# Tuning an antibody Fv against a winged helix-turn-helix regulator

The target, a winged helix-turn-helix transcriptional regulator from the Bacteroidota/Chlorobiota group: MRIFAKTDVEMDNVELNAKKLEQLASRLKAIAHPVRIAIIEMLSNDSRLSVTEIYQLLDIEQAAASHHLNIMKNKGILESRREGKKIFYSLQNESLSEIIQCVNKCKD

The starting Fv: VH: EVQLVQSGAEVKKPGSSVKVSCKASGYTFTDLDMNWVRQAPGQGLEWMGEIDPEDGETFYAQKFQGRVTITADKSTSTAYMELSSLRSEDTAVYYCARNGRFSGKAGEFDYWGQGTTVTVSS VL: DIQMTQSPSSLSASVGDRVTITCRISENVSYNLAWYQQKPGKAPKLLIYAVKLLADGVPSRFSGSGSGTDFTLTISSLQPEDFATYYCQHGDKHTATFGQGTKLEIK

Predicted starting complex, target first:
Amino acid sequence: MRIFAKTDVEMDNVELNAKKLEQLASRLKAIAHPVRIAIIEMLSNDSRLSVTEIYQLLDIEQAAASHHLNIMKNKGILESRREGKKIFYSLQNESLSEIIQCVNKCKD
Amino acid sequence: EVQLVQSGAEVKKPGSSVKVSCKASGYTFTDLDMNWVRQAPGQGLEWMGEIDPEDGETFYAQKFQGRVTITADKSTSTAYMELSSLRSEDTAVYYCARNGRFSGKAGEFDYWGQGTTVTVSS
Amino acid sequence: DIQMTQSPSSLSASVGDRVTITCRISENVSYNLAWYQQKPGKAPKLLIYAVKLLADGVPSRFSGSGSGTDFTLTISSLQPEDFATYYCQHGDKHTATFGQGTKLEIK
């Protein structure tokens, strides 16, 4: 039973949770794609990979990999860091990777 | 340009301790984990443990838990491995090895030190 | 506990041969598998990471493949400098495990 138990504290928590839930829903919607899930798994545990490494691992066109990476970056799932002439992608945080690992442990 | 330079060979008696150093250069020392791997004569590679140099967090292989201590000094970009209660079967070459950017699950060790021979004899 | 078994334990081959070395792991692996080359008296050298990505400076005759529990290192045309011992490695966030090694001798 997830209902309002206390007035001011739960009203403030409901407003904060609604904002965070909208952001989470947007991020989950952005990862609802096999390629993007694979990218998150590749980048788990503080891994950093270039566009070239990612499209080679996925066996997809560079343009397709760049498309997914841009969407995921714009949604706050990934961040990028320039090192020399190359740009490397990493997870903004490990939260989505942990959720995917949890889902994978659930037998279908 | 990335280099890992280890301390020199050691001869030790059973029951003593050894501390091996690994000085890193050519990259930001706190960006990537440091690992220790050993190899007994004629044997394969054996992972001992790792440290995150940024916060000092360590993980050890169960076989070495309680005998190994891994530390890092950010100011000198140097990692250390200390193995206590030495036995003759601890005679090995000890390597430091850095995680690459695809770290964590892959355990990718992209640069290795030259190795430090530790001989434990009575 | 993760068990890793390389096959074969040793082999001899001629220059120009295609060589395959396999690594079997007791649990499913996604991307966290690497291959190393070690020559006598030297530190290991990373060849392949993330199953199939070639490390910097490694000749293109080396390739990696596999999925799940079975992985392969292939040398497409063996060269004299490829005489070495080869190790596969699996890593997770807190541990790394090496295979027992495969010694490759040049006939």

The site centers on a polar target loop, Ser44 to Leu49, between helices carrying Glu41 and Met42 on one side and Glu53, Gln56 and Leu57 on the other. Antibody residues are prefixed H: (heavy) or L: (light), target residues have no prefix, and numbering is sequential along each chain. All structures and binding effects here are computed, not measured, and may be mistaken.

## Variant 1

With tyrosine in place of H:Phe102 and phenylalanine in place of L:Asn32, the Fv is predicted to bind better. H:Tyr102 trades packing on Leu49 for Glu53 and Phe88 and pairs its backbone with that of Arg48. L:Phe32 lies against Ser44, Asn45 and Ser47, where asparagine has no lasting contact. Either substitution could explain the gain. Both enter the parent sequence, the running best on which each new variant is built.

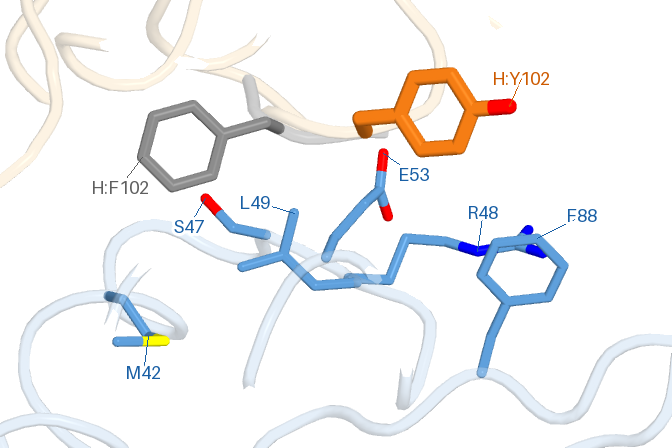
Tyrosine (orange) in place of H:Phe102 (gray), with target residues including Arg48, Leu49, Glu53 and Phe88 in blue. Here and below, any dashes link polar atoms that lie close in one sampled model; the discussion ignores those that don't recur across predictions.

## Variant 2

Histidine goes in place of H:Tyr102 and leucine in place of L:Tyr31, and computed binding goes down. Histidine keeps the Arg48 backbone pairing and adds hydrogen bonds to Ser47 and Glu53, but loses tyrosine's packing. Leucine stays on Met42 and exchanges Glu41 for Leu57. Broad ring surfaces may be worth more here than extra hydrogen bonds.

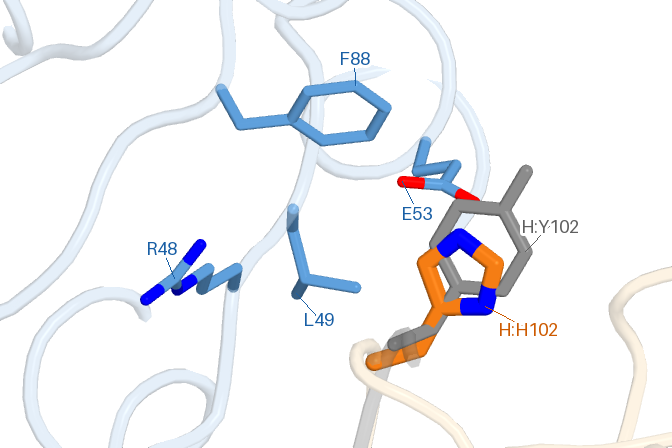
Histidine in place of H:Tyr102, with target Arg48, Glu53 and Phe88.

## Variant 3

Tyrosine in place of L:Asp92 is favored by the calculation and joins the parent sequence. Aspartate only hydrogen-bonds to Asn45, whereas tyrosine rests against it and bonds to Gln101. H:Ser103 and the L:Lys93 backbone also gain hydrogen bonds to Asn45. The ring plausibly helps enclose this asparagine while giving the hydroxyl a longer reach.

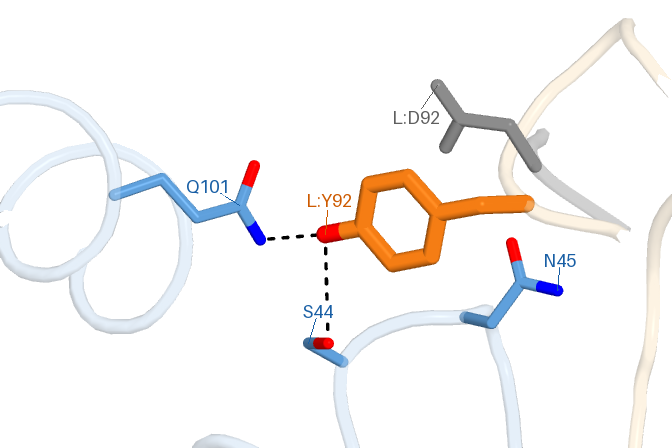
Tyrosine in place of L:Asp92, with target Asn45 and Gln101.

## Variant 4

Tryptophan in place of L:Phe32, with glutamine in place of L:Tyr92, is predicted to bind far worse. The larger ring touches Ser44 and Asn45, where phenylalanine now touches Met42 and Asn45. Glutamine finds no stable partner, and the bonds from H:Ser103 and L:Lys93 to Asn45 disappear. Undoing the previous gain probably hurts, though tryptophan may contribute.

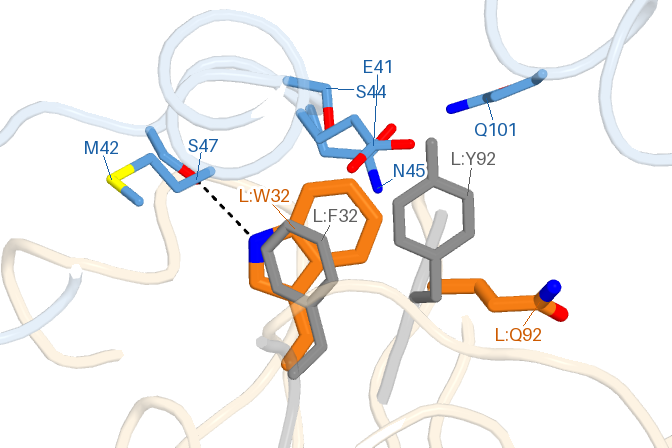
Tryptophan in place of L:Phe32 and glutamine in place of L:Tyr92, with target Ser44, Asn45 and Gln101.

## Variant 5

Arginine in place of H:Gly104 and isoleucine in place of L:Leu53 leave computed binding about the same. Arginine swaps glycine's backbone bond to Asn45 for a salt bridge with Asp46, possibly an even trade. Isoleucine covers Glu53 and Leu57 just as leucine does. The parent sequence stays as it is.

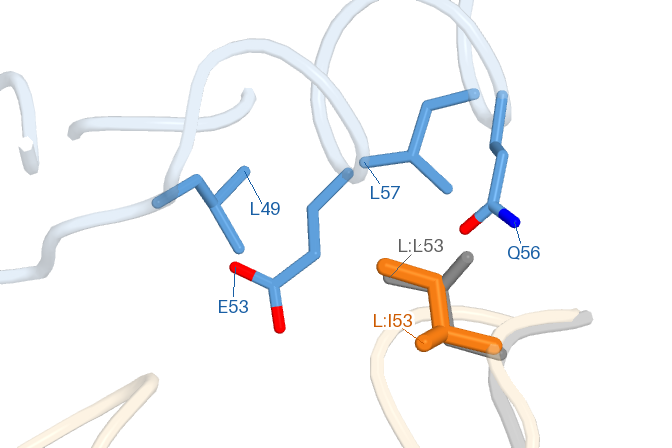
Isoleucine in place of L:Leu53, with target Glu53, Gln56 and Leu57.

## Variant 6

Tyrosine in place of L:Phe32 performs about equally in silico and is not kept. The ring still meets Met42 and Asn45, and new hydrogen bonds reach Ser44 and the nearby target backbone, while H:Ser103 loses its bond to Asn45. Burying a hydroxyl costs it its bonds to water, which may also offset the gain.

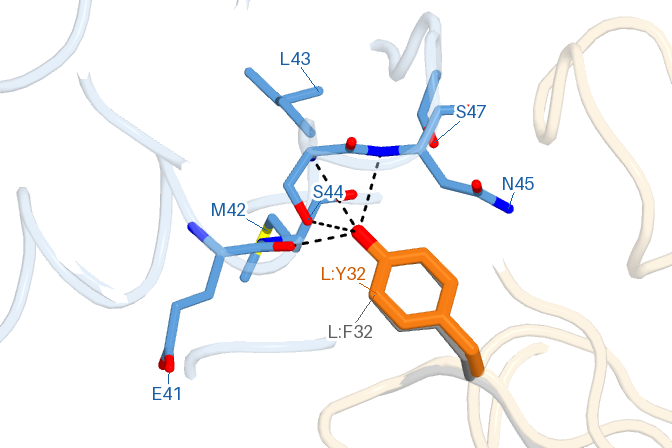
Tyrosine in place of L:Phe32, with target Glu41, Met42, Ser44 and Asn45.

## Variant 7

This variant has isoleucine in place of both L:Tyr31 and L:Phe32, plus leucine in place of L:Ala50. Computed binding falls sharply. L:Ile31 keeps only Met42, and L:Ile32 merely grazes Ser47. Although L:Leu50 adds Leu49 and Glu53 contacts, the Fv shifts and H:Tyr102 loses Met42 and Ser47. Branched side chains may be poor replacements for flat rings, or the bulkier leucine may displace the Fv.

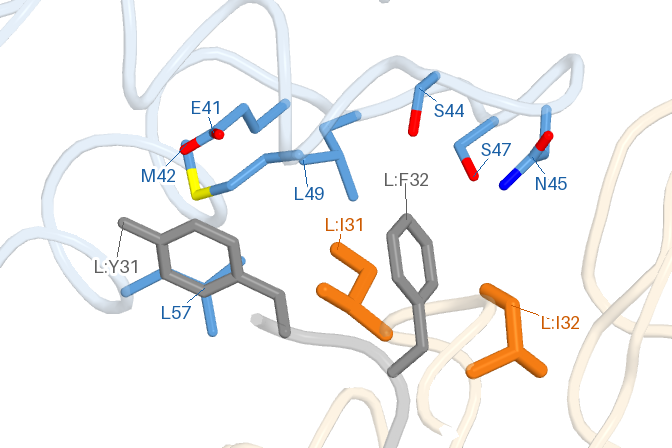
Isoleucine in place of L:Tyr31 and L:Phe32, with target Glu41, Met42, Asn45 and Ser47.

## Variant 8

Glutamine in place of H:Arg101, together with arginine in place of H:Gly104, outperforms the parent sequence in silico, and both carry forward. Glutamine hydrogen-bonds to Arg48, giving up a Glu53 salt bridge and Phe88 packing. H:Arg104 loses glycine's backbone bond to Asn45 and sits near the similarly charged Arg48. These contacts do not readily explain the improvement.

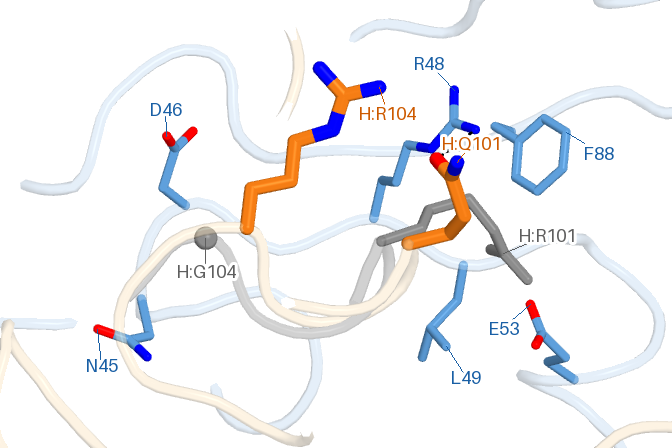
Glutamine in place of H:Arg101 and arginine in place of H:Gly104, with target Asp46, Arg48 and Glu53.

## Variant 9

Lysine in place of H:Tyr102, arginine in place of L:Lys52 and aspartate in place of L:Tyr92 are strongly disfavored by the calculation. The Fv cannot be placed reliably, so its new contacts are unknown. In the parent sequence, both tyrosines lie against the target loop and L:Lys52 bonds to the Gln56 and Leu57 backbone. Exchanging those rings for charges is a plausible cause.

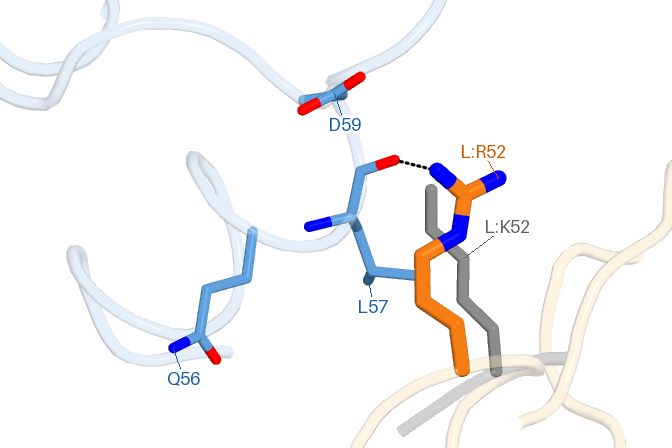
Arginine in place of L:Lys52, with target Gln56, Leu57 and Asp59.

## Variant 10

With methionine in place of L:Tyr31, the Fv is predicted to bind worse. Methionine keeps Met42 and Leu57 but loses Glu41. This isolated substitution suggests that hydrophobicity is not enough, and that the rigid tyrosine ring spans the patch better.

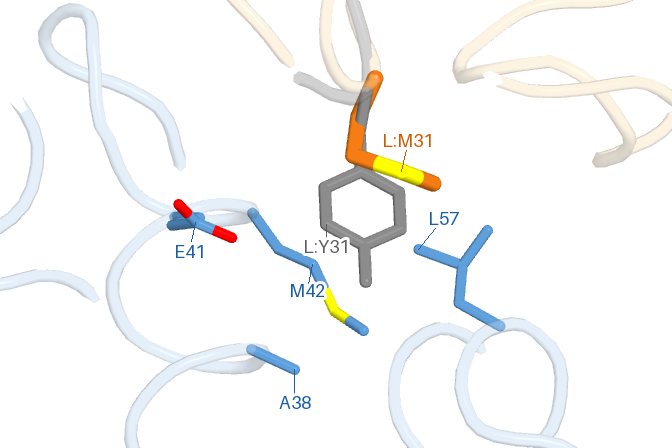
Methionine in place of L:Tyr31, with target Glu41, Met42 and Leu57.

## Variant 11

Aspartate in place of H:Arg104, asparagine in place of L:Ser30 and valine in place of L:Leu53 send computed binding far down. No dependable bound arrangement emerges, although aspartate might be expected to suit nearby Arg48. L:Ser30 only brushes Glu41 in the parent sequence. Valine may be too short to cover Glu53 and Leu57, but the cause is unresolved.

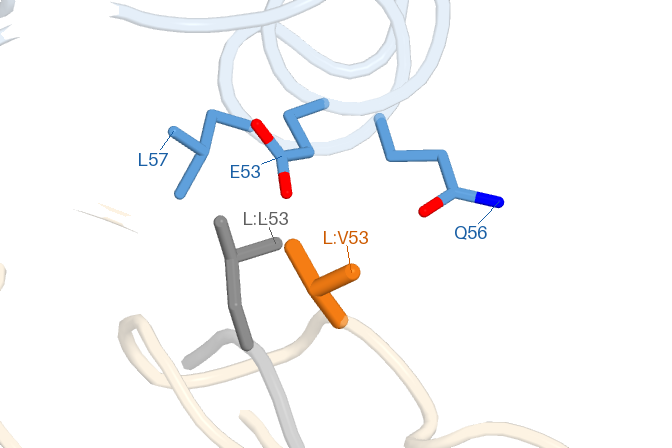
Valine in place of L:Leu53, with target Glu53, Gln56 and Leu57.

## Variant 12

Histidine in place of H:Leu32, arginine in place of H:Lys105 and glycine in place of H:Ala106 raise computed binding, and all enter the parent sequence. Position H:32 has no lasting target contact either way. A backbone hydrogen bond to Asn45 moves from H:105 to H:106, and H:Arg105 only skims Asp46, where lysine packs. H:Ser103 switches from Asn45 to Ser47, and L:Tyr49 gains packing against Glu53. Glycine's flexibility may let CDR-H3 settle, though no variant isolates it.

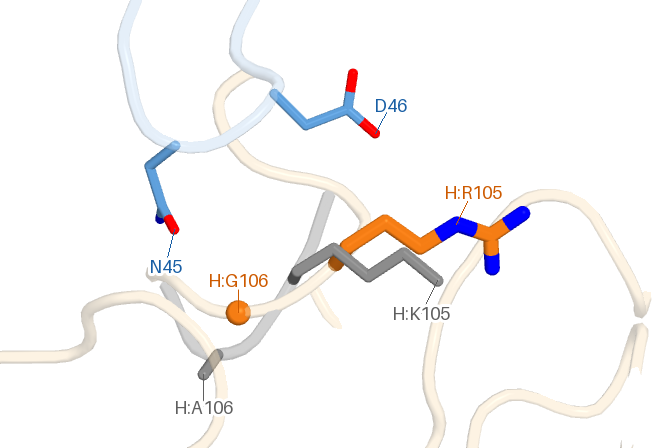
Arginine in place of H:Lys105 and glycine in place of H:Ala106, with target Asn45 and Asp46.

## Variant 13

With asparagine in place of H:Gly106, arginine in place of L:Ser30 and leucine in place of L:Tyr31, the Fv greatly underperforms in silico. Asparagine still bonds to Asn45, but arginine makes only glancing contacts, and L:Tyr92 loses its Gln101 bond. Leucine again gives up Glu41, echoing variants 2 and 10, which probably accounts for part of the drop.

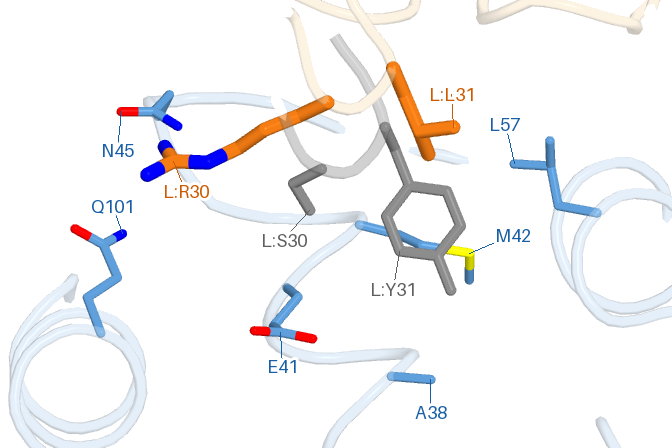
Leucine in place of L:Tyr31 and arginine in place of L:Ser30, with target Glu41, Met42 and Gln101.

## Variant 14

Glutamine in place of H:Ser103 and lysine in place of L:Ser30 are disfavored by the calculation. Serine's hydrogen bond to Ser47 is lost, and neither longer side chain gains a firm contact. L:Tyr31 also comes off Leu57 and L:Phe32 off Asn45, so the added bulk may disturb the neighboring rings.

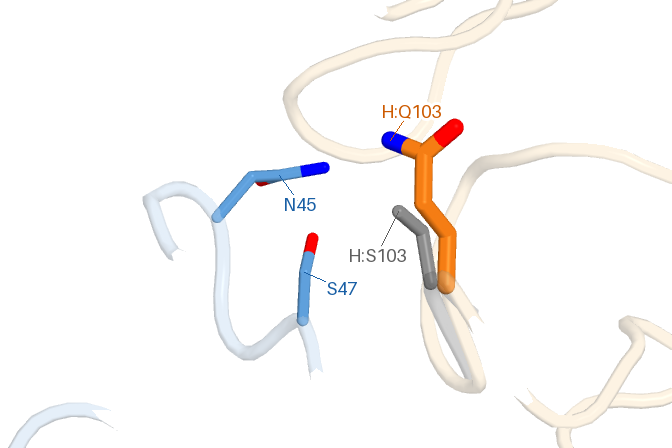
Glutamine in place of H:Ser103, with target Asn45 and Ser47.

## Variant 15

Leucine in place of H:Tyr102, glycine in place of H:Ser103 and tryptophan in place of L:Phe32 give an Fv predicted to bind far worse. Its position is too uncertain to read contacts from. The replaced residues engage Met42, Asn45 and Ser47 to Leu49, so changing them together likely undermines the hold on the loop.

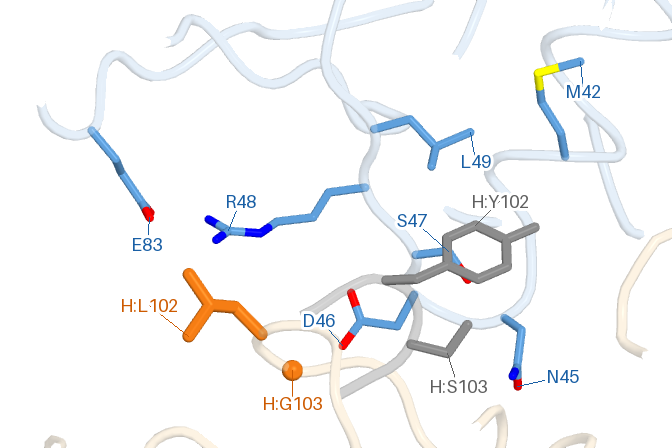
Leucine in place of H:Tyr102 and glycine in place of H:Ser103, overlaid on the parent's pose, with target Met42, Ser47 and Arg48.

## Variant 16

Proline goes in place of H:Gly106 and arginine in place of L:Phe32, and computed binding drops steeply. Proline, which lacks an amide hydrogen and restricts the backbone, loses the bond to Asn45. Arginine scarcely reaches Asn45, where phenylalanine packs. A new salt bridge from H:Arg105 to Asp46 apparently cannot compensate.

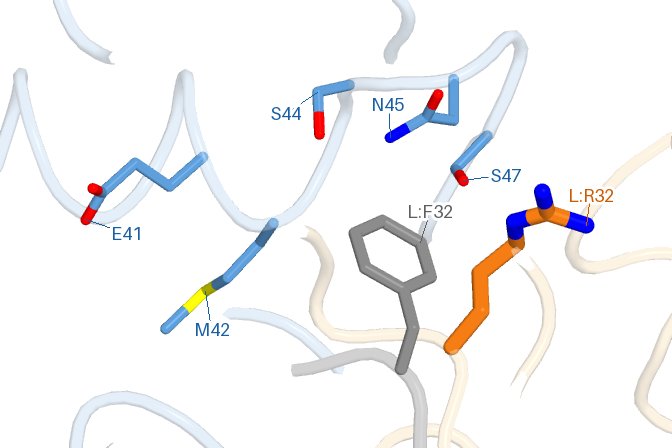
Arginine in place of L:Phe32, with target Met42, Asn45 and Ser47.

## What this target wants

The best design is variant 12, predicted to bind far better than the start: VH: EVQLVQSGAEVKKPGSSVKVSCKASGYTFTDHDMNWVRQAPGQGLEWMGEIDPEDGETFYAQKFQGRVTITADKSTSTAYMELSSLRSEDTAVYYCARNGQYSRRGGEFDYWGQGTTVTVSS VL: DIQMTQSPSSLSASVGDRVTITCRISENVSYFLAWYQQKPGKAPKLLIYAVKLLADGVPSRFSGSGSGTDFTLTISSLQPEDFATYYCQHGYKHTATFGQGTKLEIK

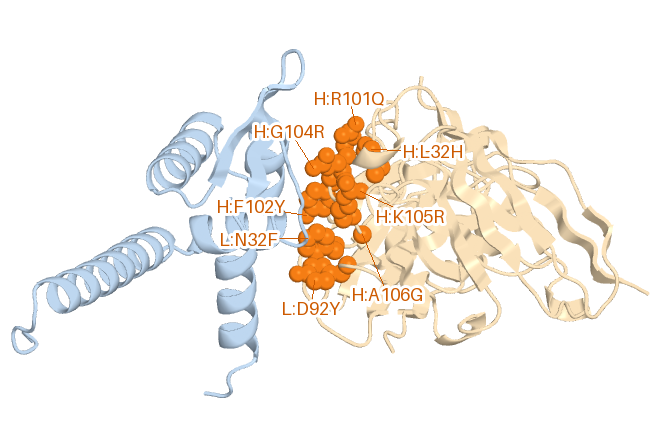
The final complex, with the target pale blue, the Fv pale orange and side chains that differ from the start as orange spheres.

The retained substitutions are H:His32, H:Gln101, H:Tyr102, H:Arg104, H:Arg105, H:Gly106, L:Phe32 and L:Tyr92.

The predictions favor aromatic rings around the target loop. Single substitutions support L:Tyr31 across Glu41, Met42 and Leu57, and L:Tyr92 against Asn45 and Gln101. Phenylalanine and tyrosine serve about equally at L:32. H:Tyr102, tested only in combinations, lies along Ser47 and Leu49 and pairs with the Arg48 backbone.

Elsewhere in CDR-H3, the favored design has glutamine at H:101 bonding to Arg48, and small residues at H:103 and H:106 bonding to Ser47 and Asn45. L:Tyr49, L:Ala50, L:Lys52 and L:Leu53 hold the helix from Glu53 to Leu57, with isoleucine apparently tolerated at L:53.

The calculations disfavor variants that trade the interface rings for aliphatic or charged side chains. Tryptophan at L:32 and larger residues at L:30, H:103 or H:106 also appear in weaker predicted binders, though always alongside other substitutions. An added hydrogen bond or salt bridge is no guarantee of better computed binding, so preserve the ring packing first.